The target is the bacterial small ribosomal subunit protein uS15.

Target sequence: MHYNAEQKSKIILKFGFNNIKNTGITEVQVALLTQRINALKSHFNKHKQDHHSRRGLLHIVTRRRKLLKYLKKSSVLRYNNLIESLALRH

Starting binder sequence: MAEALQAAIEATAETALEELREASANGEDRDEPLLSGANGVTGLIMQVDALEEDPETSPEEKEKLREARKVGLRAYMQIITLTLELDERPANDQ

Predicted structure:
């Protein structure tokens, strides 16, 4: 479930407009949460009995929802660009 | 008993999935169906776990409880997966 500092830095640069210090930008936060969601989904497929990880997954999904709602309200253009960028990520 | 829990899981998930799709179609907030469905299924899975751990539960009933748990885990992931799909749609800002 953890990722190293290099992986986090790549996400910050990509979604923080090539600025490693843009860790507070909504897009960066959503991208980091999306990576955690994908990691937890993969963990779930492997460890289906992990009840505590299920609750953690719901929390992260809900937090990402709140950030996405905020961004959509603030700027539909930024929201759509972010969604497009997330869809290209695997 | 296991059959009743499995049926409750299936009904909870069906309701949640229907409400998520309906809220999406109506432009409504999806937090309530997401949380109600996911927490509801989780609570039912916890009841399954408690009954399986009960020493008075027969081996035959424990096997039915294991099946109910598989149904519950699938239902939980269905709810999460639909929510993610709906959250990742482009906006139509008109």
């Amino acid at each position: 479930m953890h990722y190293n500092a290099e992986q986090k830095s790549k996400i910050i640069l990509k979604f923080g407009f090539n600025n490693i210090k843009n860790t507070g930008i909504t897009e960066v936060q959503v991208a980091l949460l999306t990576q955690r969601i994908n990691a937890l989904k993969s963990h779930f497929n492997k460890h289906k009995q992990d009840h505590h990880s299920r609750r953690g997954l719901l929390h992260i999904v809900t937090r990402r929802r709140k950030l996405l709602k905020y961004l959509k309200k603030s700027s539909v253009l930024r929201y759509n660009n972010l969604i497009e960028s997330l869809a290209l990520r695997h | 008993m296991a059959e009743a829990l499995q049926a409750a899981i299936e009904a909870t998930a069906e309701t949640a999935l229907e409400e998520l799709r309906e809220a999406s179609a109506n432009g409504e907030d999806r937090d309530e169906p997401l949380l109600s469905g996911a927490n509801g299924v989780t609570g039912l899975i916890m009841q399954v776990d408690a009954l399986e751990e009960d020493p008075e539960t027969s081996p035959e009933e424990k096997e039915k409880l294991r099946e109910a748990r598989k149904v519950g885990l699938r239902a939980y992931m269905q709810i999460i997966t639909l929510t993610l799909e709906l959250d990742e749609r482009p906006a139509n800002d008109q």

All structures and binding changes described here are computed predictions, and none has been measured in the lab.

The first step is Y76F, in the binder's third helix, where Y76 rests against the target's F44 and R54 and hydrogen-bonds to the R54 backbone. Predicted binding is essentially unchanged. F76 stays against R54 but gives up the hydrogen bond and the F44 contact, which suggests that the hydroxyl adds little overall. The starting sequence remains the working design.

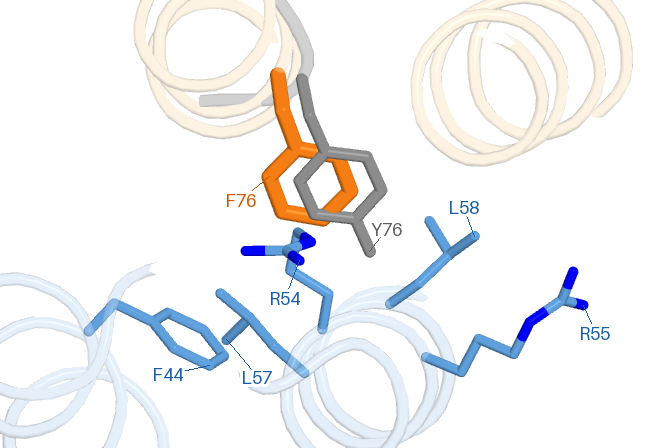
Y76F beside target F44, R54, R55, L57 and L58, with the old side chain in gray, the new one in orange and target residues in blue. Dashes in these pictures mark polar contacts in a single prediction; the text counts only contacts that most of the models share.

D31I replaces an aspartate in the binder's second helix that forms salt bridges with target R65 and K69. The calculation strongly disfavors it, and the edit is dropped. The variant cannot be placed reliably on the target, so its contacts are unknown. A bulky, branched hydrocarbon may be a poor fit beside these charged side chains, but the lost charge alone need not be the cause.

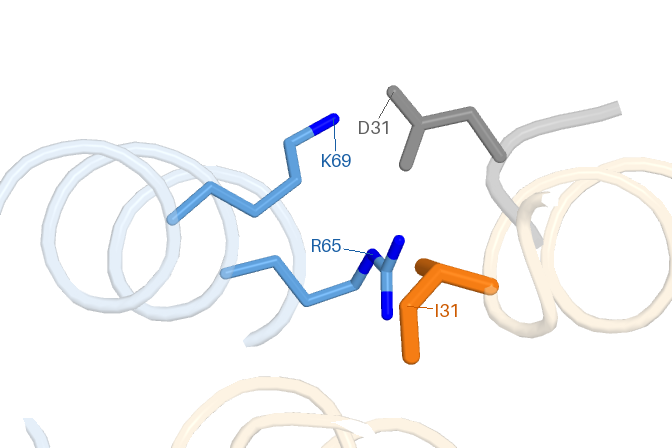
D31I near target R65 and K69, with the variant overlaid on the earlier design's pose.

Back in the third helix, M77I alters a methionine that lies against target K41, F44 and L57. This is expected neither to help nor to hurt. The shorter isoleucine reaches only F44, and binder A91 loses touch with target K72. The site apparently tolerates a hydrophobic residue with less reach, but the working design keeps M77.

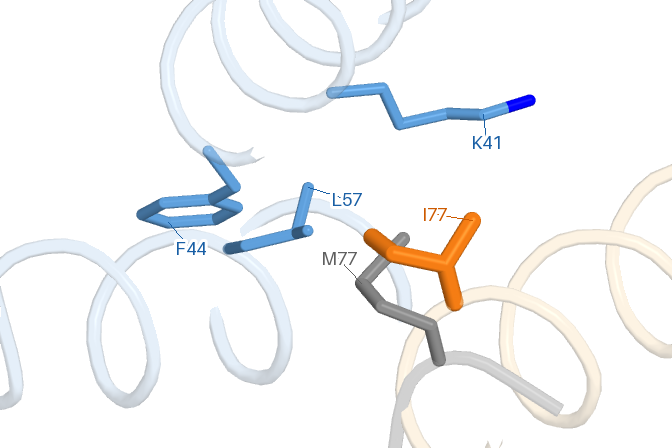
M77I with target K41, F44 and L57.

Binder D29, in a loop just before the second helix, also pairs with target R65 and K69, and D29N removes its charge while preserving its shape. The calculation is indifferent. N29 only grazes the two basic residues, and neighboring D31 may supply enough negative charge without it. The edit is not kept.

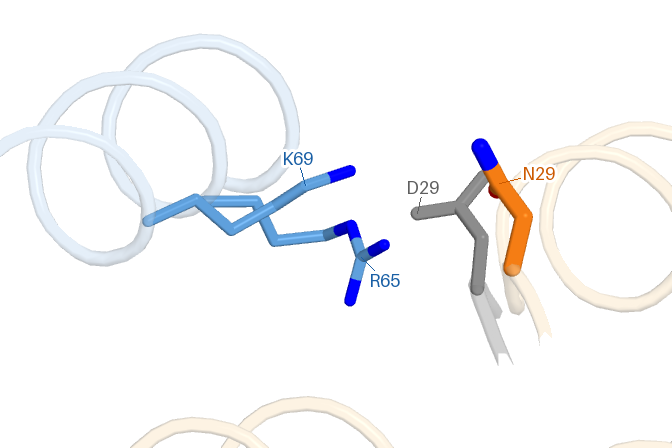
D29N with target R65 and K69.

The next step, T42D, is in the second helix, where the threonine makes only glancing contact with target R54. It is predicted to improve binding. D42 forms salt bridges with both R54 and R55 of the target, so the likely gain comes from setting a carboxylate beside arginines that a neutral side chain had scarcely engaged. T42D enters the working design.

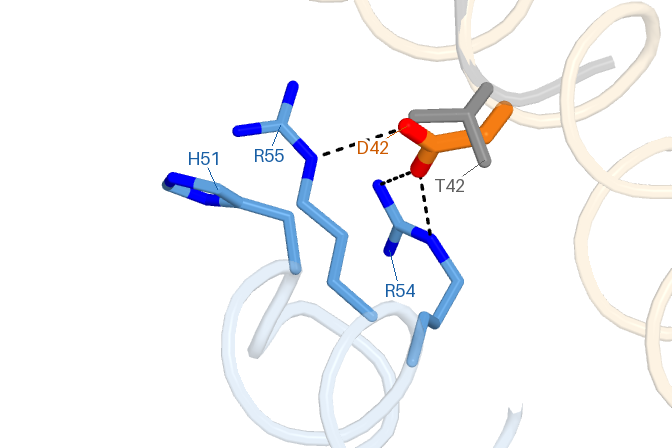
T42D with target H51, R54 and R55.

L35R puts a long, positive side chain in place of a second-helix leucine that leans on target L58. No real change in binding is predicted. R35 finds no lasting partner, and the contacts of binder L73 with target F44 and binder M77 with target K41 lapse. Binder L34 and A38 may cover L58 well enough to make L35 dispensable. The leucine stays.

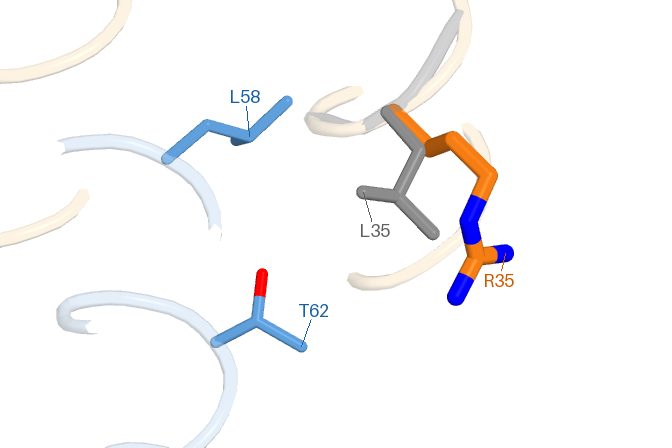
L35R with target L58 and T62.

In the binder's C-terminal loop, A91V enlarges an alanine that touches target Y79 and hydrogen-bonds through its backbone to N80. The variant is predicted to bind about as well as the working design. V91 retains both interactions and also reaches target K72 and V76, but added contact on a possibly mobile tail seems to be worth little. It is not carried forward.

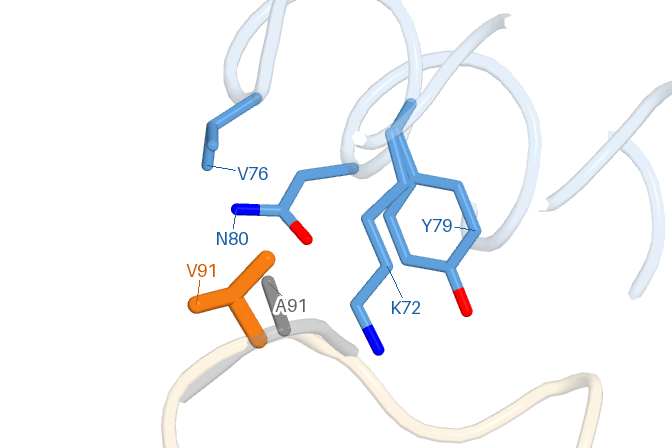
A91V with target K72, V76, Y79 and N80.

D31A returns to the binder aspartate that bridges to target R65 and K69. The calculation neither favors nor disfavors it, and D31 stays. The alanine has no persistent contact, while binder D29 settles against K69 and binder R30 makes a backbone hydrogen bond to R65 and no longer holds its positive charge close to that arginine. These adjustments may offset the loss. Since the salt bridges can go, the trouble with isoleucine more likely came from its bulk or branching.

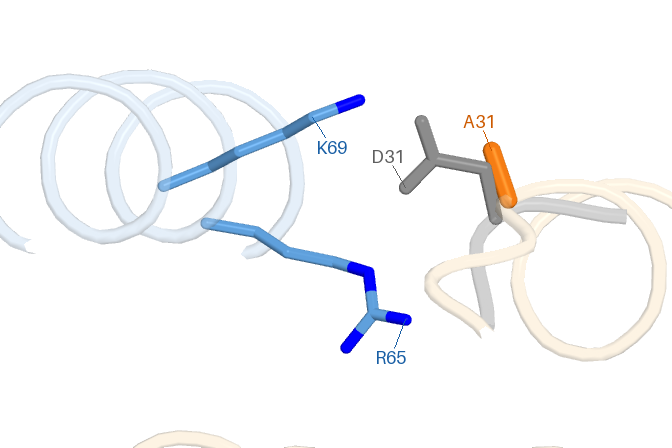
D31A with target R65 and K69.

Y76F is now tried with D42 in place. Here the binder's tyrosine lies against target R54 and hydrogen-bonds to its backbone. This time the variant is predicted to bind better, and F76 joins the working design. The ring still rests on R54, while the hydrogen bond goes, as do the contacts of binder R69 with target Q49 and binder L73 with target F44. These losses do not explain the gain. D42 also engages R54 and may change which ring suits it, so an edit that is neutral in one background can be worth revisiting in another.

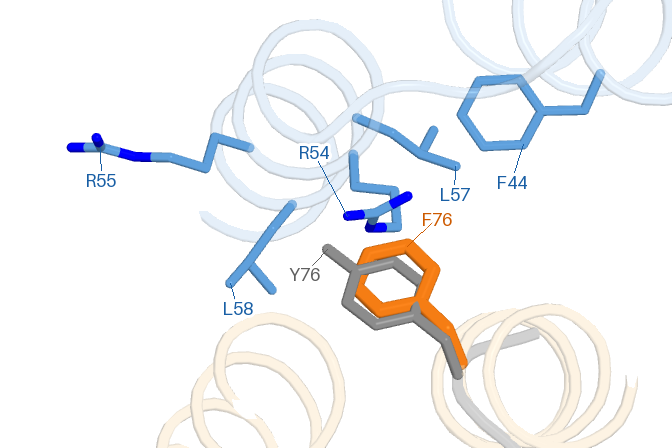
Y76F in the D42 background, with target F44, R54, R55, L57 and L58.

I45L swaps one hydrophobic isomer for another at a second-helix position that contacts target R54. Predicted binding holds level. L45 makes the same contact, suggesting that either shape can lie along the arginine. The working design retains I45.

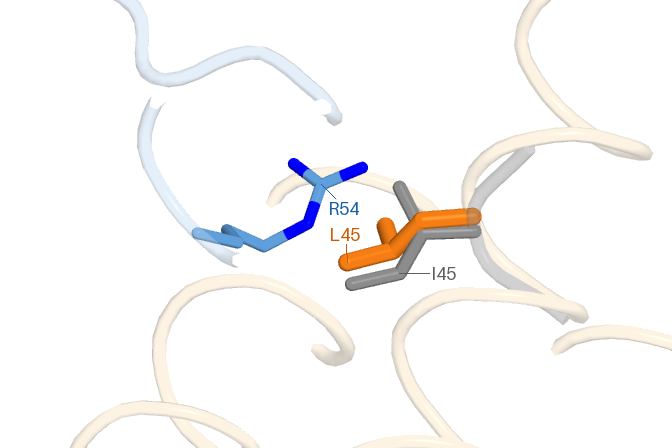
I45L with target R54.

R89L changes a residue in the binder's C-terminal loop that makes a backbone hydrogen bond to target Y79. The edit is expected to make little difference and is set aside. L89 preserves the bond, as is reasonable for an interaction that does not use the binder's side chain.

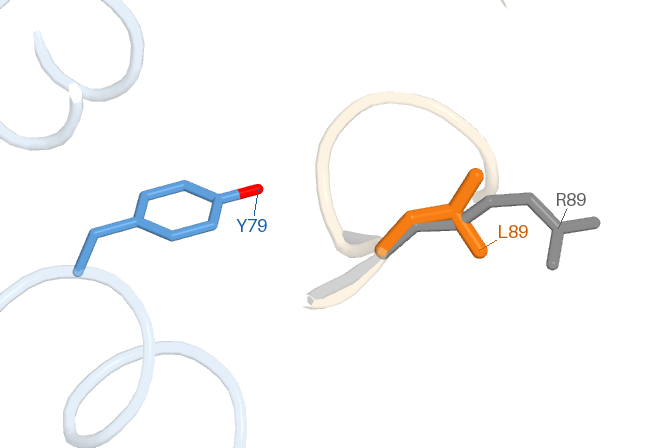
R89L with target Y79.

Near the end of the third helix, D87T replaces an aspartate that lies against target R65, forms a salt bridge with it and makes a backbone hydrogen bond to Y79. It is predicted to impair binding severely. T87 keeps the Y79 bond, touches R65 and L68, and hydrogen-bonds to R65, while binder D29 and R30 gain backbone hydrogen bonds to the target. Evidently none of this replaces the ion pair, although threonine's branching may also strain the helix. D87 is retained.

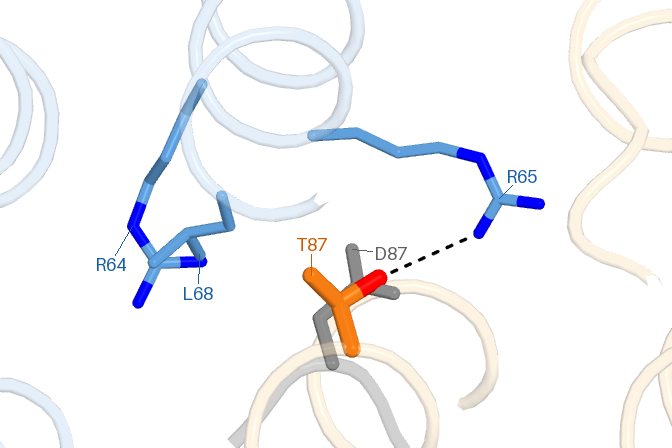
D87T with target R64, R65 and L68.

E52R reverses the charge of a second-helix glutamate that has no consistent partner on the target. The calculation registers no clear change. R52 comes near target K48, a pairing of like charges that is probably tolerated because both flexible side chains can turn toward solvent. The edit is left out.

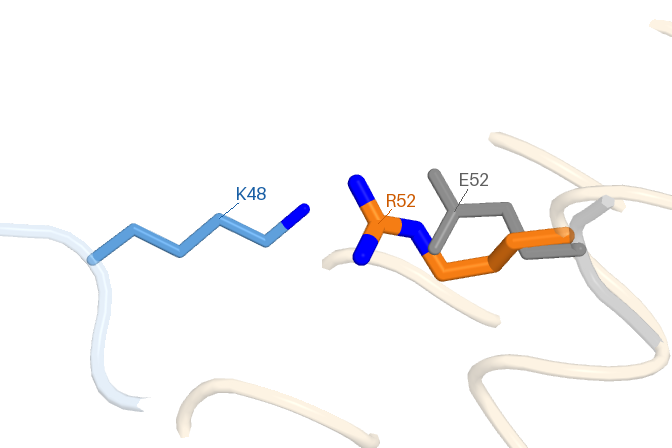
E52R with target K48.

Another charge reversal, R89E, revisits the binder arginine whose backbone bonds to target Y79. Binding is predicted to stay much the same, so R89 remains. E89 holds the same hydrogen bond. With positive, hydrophobic and negative side chains all faring alike, this position appears to contribute through its main chain.

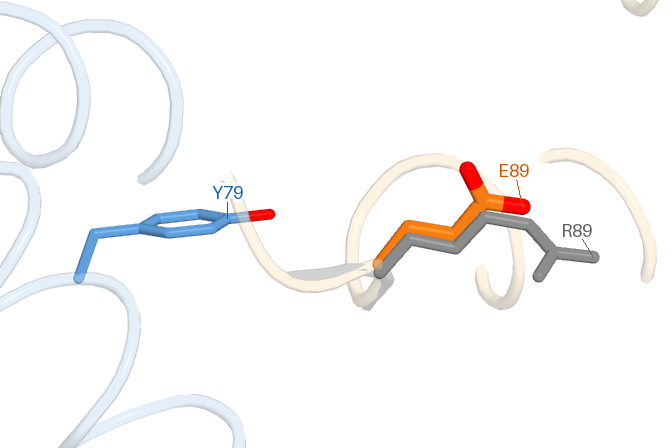
R89E with target Y79.

D42E adds a methylene to the binder aspartate, which in the working design forms a salt bridge with target R54. The edit is expected to hurt. E42 keeps that bridge and adds a hydrogen bond to target H51, but binder M46 loses its contact with H51. The longer side chain may displace that packing, or pay more to hold its flexible arm still. Length seems to matter as well as charge, and D42 stays.

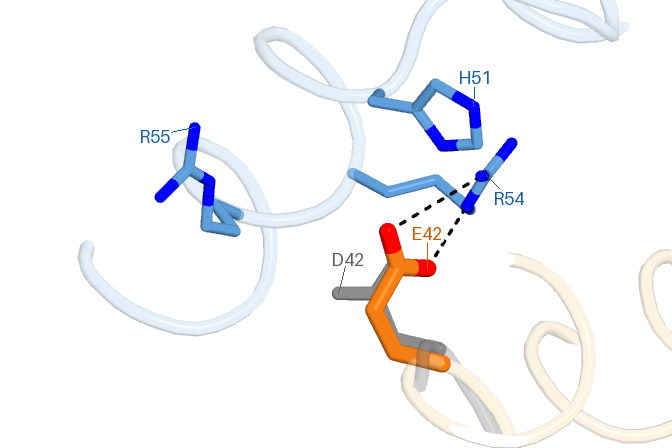
D42E with target H51, R54 and R55.

In the third helix, L84N puts a polar amide in place of a leucine that nestles against target I37 and V61. This variant is predicted to bind worse and is discarded. N84 only brushes I37, V61 and R64. The two aliphatic residues offer an amide no side-chain hydrogen bonds, so the cost probably reflects lost hydrophobic packing.

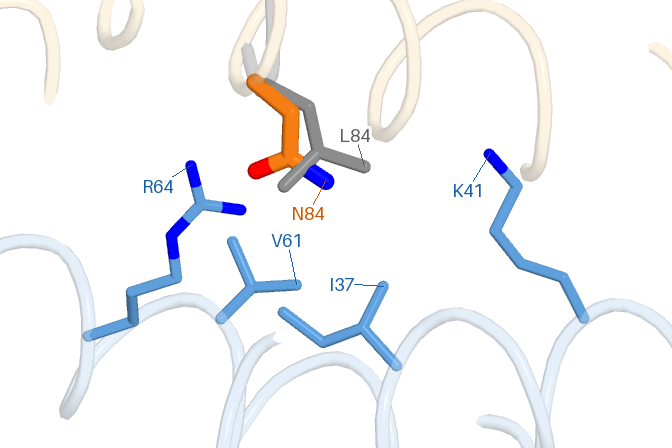
L84N with target I37, K41, V61 and R64.

One turn along, E88W replaces the binder glutamate that lies against target R64 and forms a salt bridge with it. The calculation disfavors it by a wide margin. W88 leaves R64 and instead touches target T34, I83 and L86. The new hydrophobic contact seems a poor trade for the ion pair, though the size of the ring could also contribute. E88 stays in the working design.

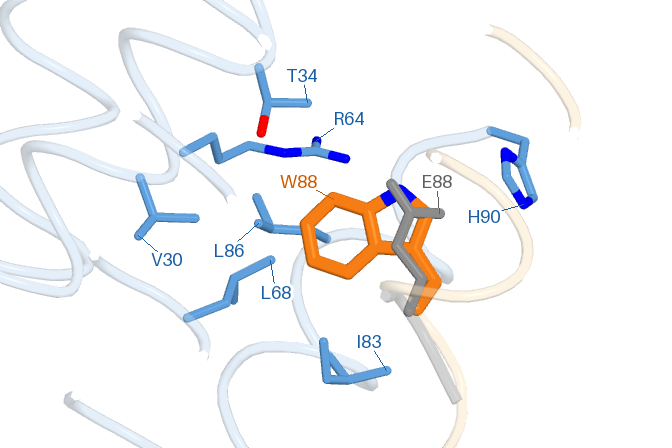
E88W with target V30, T34, R64, L68, I83, L86 and H90.

P90I changes a proline in the binder's C-terminal loop that only skims target Y79, N80 and I83. Its predicted effect is negligible. I90 makes fuller contact with N80 and I83, yet, as at position 91, extra packing by the tail seems to count for little. The edit is not adopted.

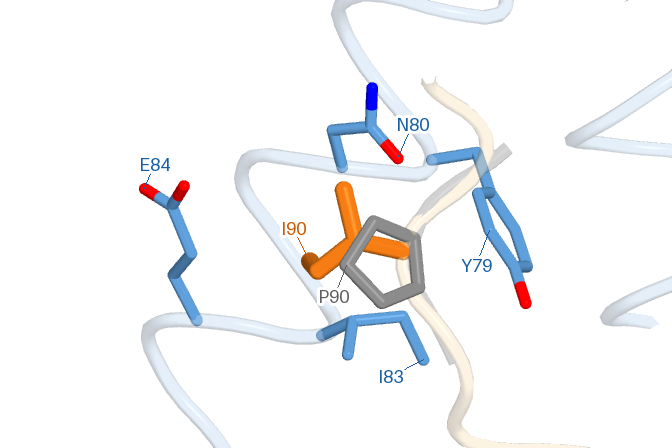
P90I with target Y79, N80, I83 and E84.

F76G removes the third-helix ring that rests on target R54. The variant is predicted to bind much worse and is rejected. G76 hardly reaches R54 and the binder shifts on the target. Binder I45, M46 and D87 lose their packing against target R54, H51 and R65, respectively, while binder L73 and M77 move onto H51 and R54. The ring, present in both tyrosine and phenylalanine, probably helps seat the binder, and glycine may also weaken the helix.

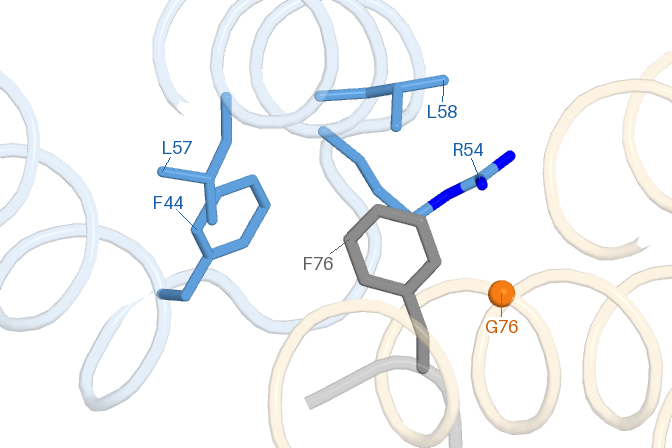
F76G with target F44, R54, L57 and L58.

The best design overall carries T42D and Y76F. It is predicted to bind better than the starting sequence, and its interface is modelled with confidence.

Final binder sequence: MAEALQAAIEATAETALEELREASANGEDRDEPLLSGANGVDGLIMQVDALEEDPETSPEEKEKLREARKVGLRAFMQIITLTLELDERPANDQ

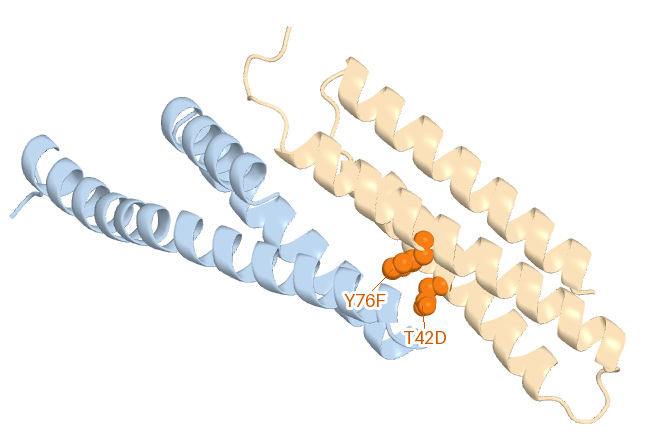
The final complex, with the target in pale blue, the binder in pale orange and the side chains that differ from the start as orange spheres.

The predictions favor a binder that meets this target's arginines with well-placed acids and covers the hydrophobic surface between them. Binder D87 against target R65 and binder E88 against target R64 appear to carry much of the interface. Target R54 is best served by a short acid at binder position 42, where aspartate is preferred to both threonine and glutamate, and an aromatic ring at 76, preferably phenylalanine once D42 is present. Position 84 calls for a hydrophobic side chain such as leucine against target I37 and V61.

The calculation is more permissive elsewhere. Binder positions 45 and 77 accept the similar hydrophobic residues tried, and the charge at either 29 or 31 can be removed singly. Edits at 35, 52 and the tail positions 89 to 91 leave predicted binding about where it was, even when they add contacts. The changes to avoid are trading the acids at 87 or 88 for neutral side chains, lengthening D42, making 84 polar, stripping the ring from 76, and placing a bulky branched residue such as isoleucine at 31.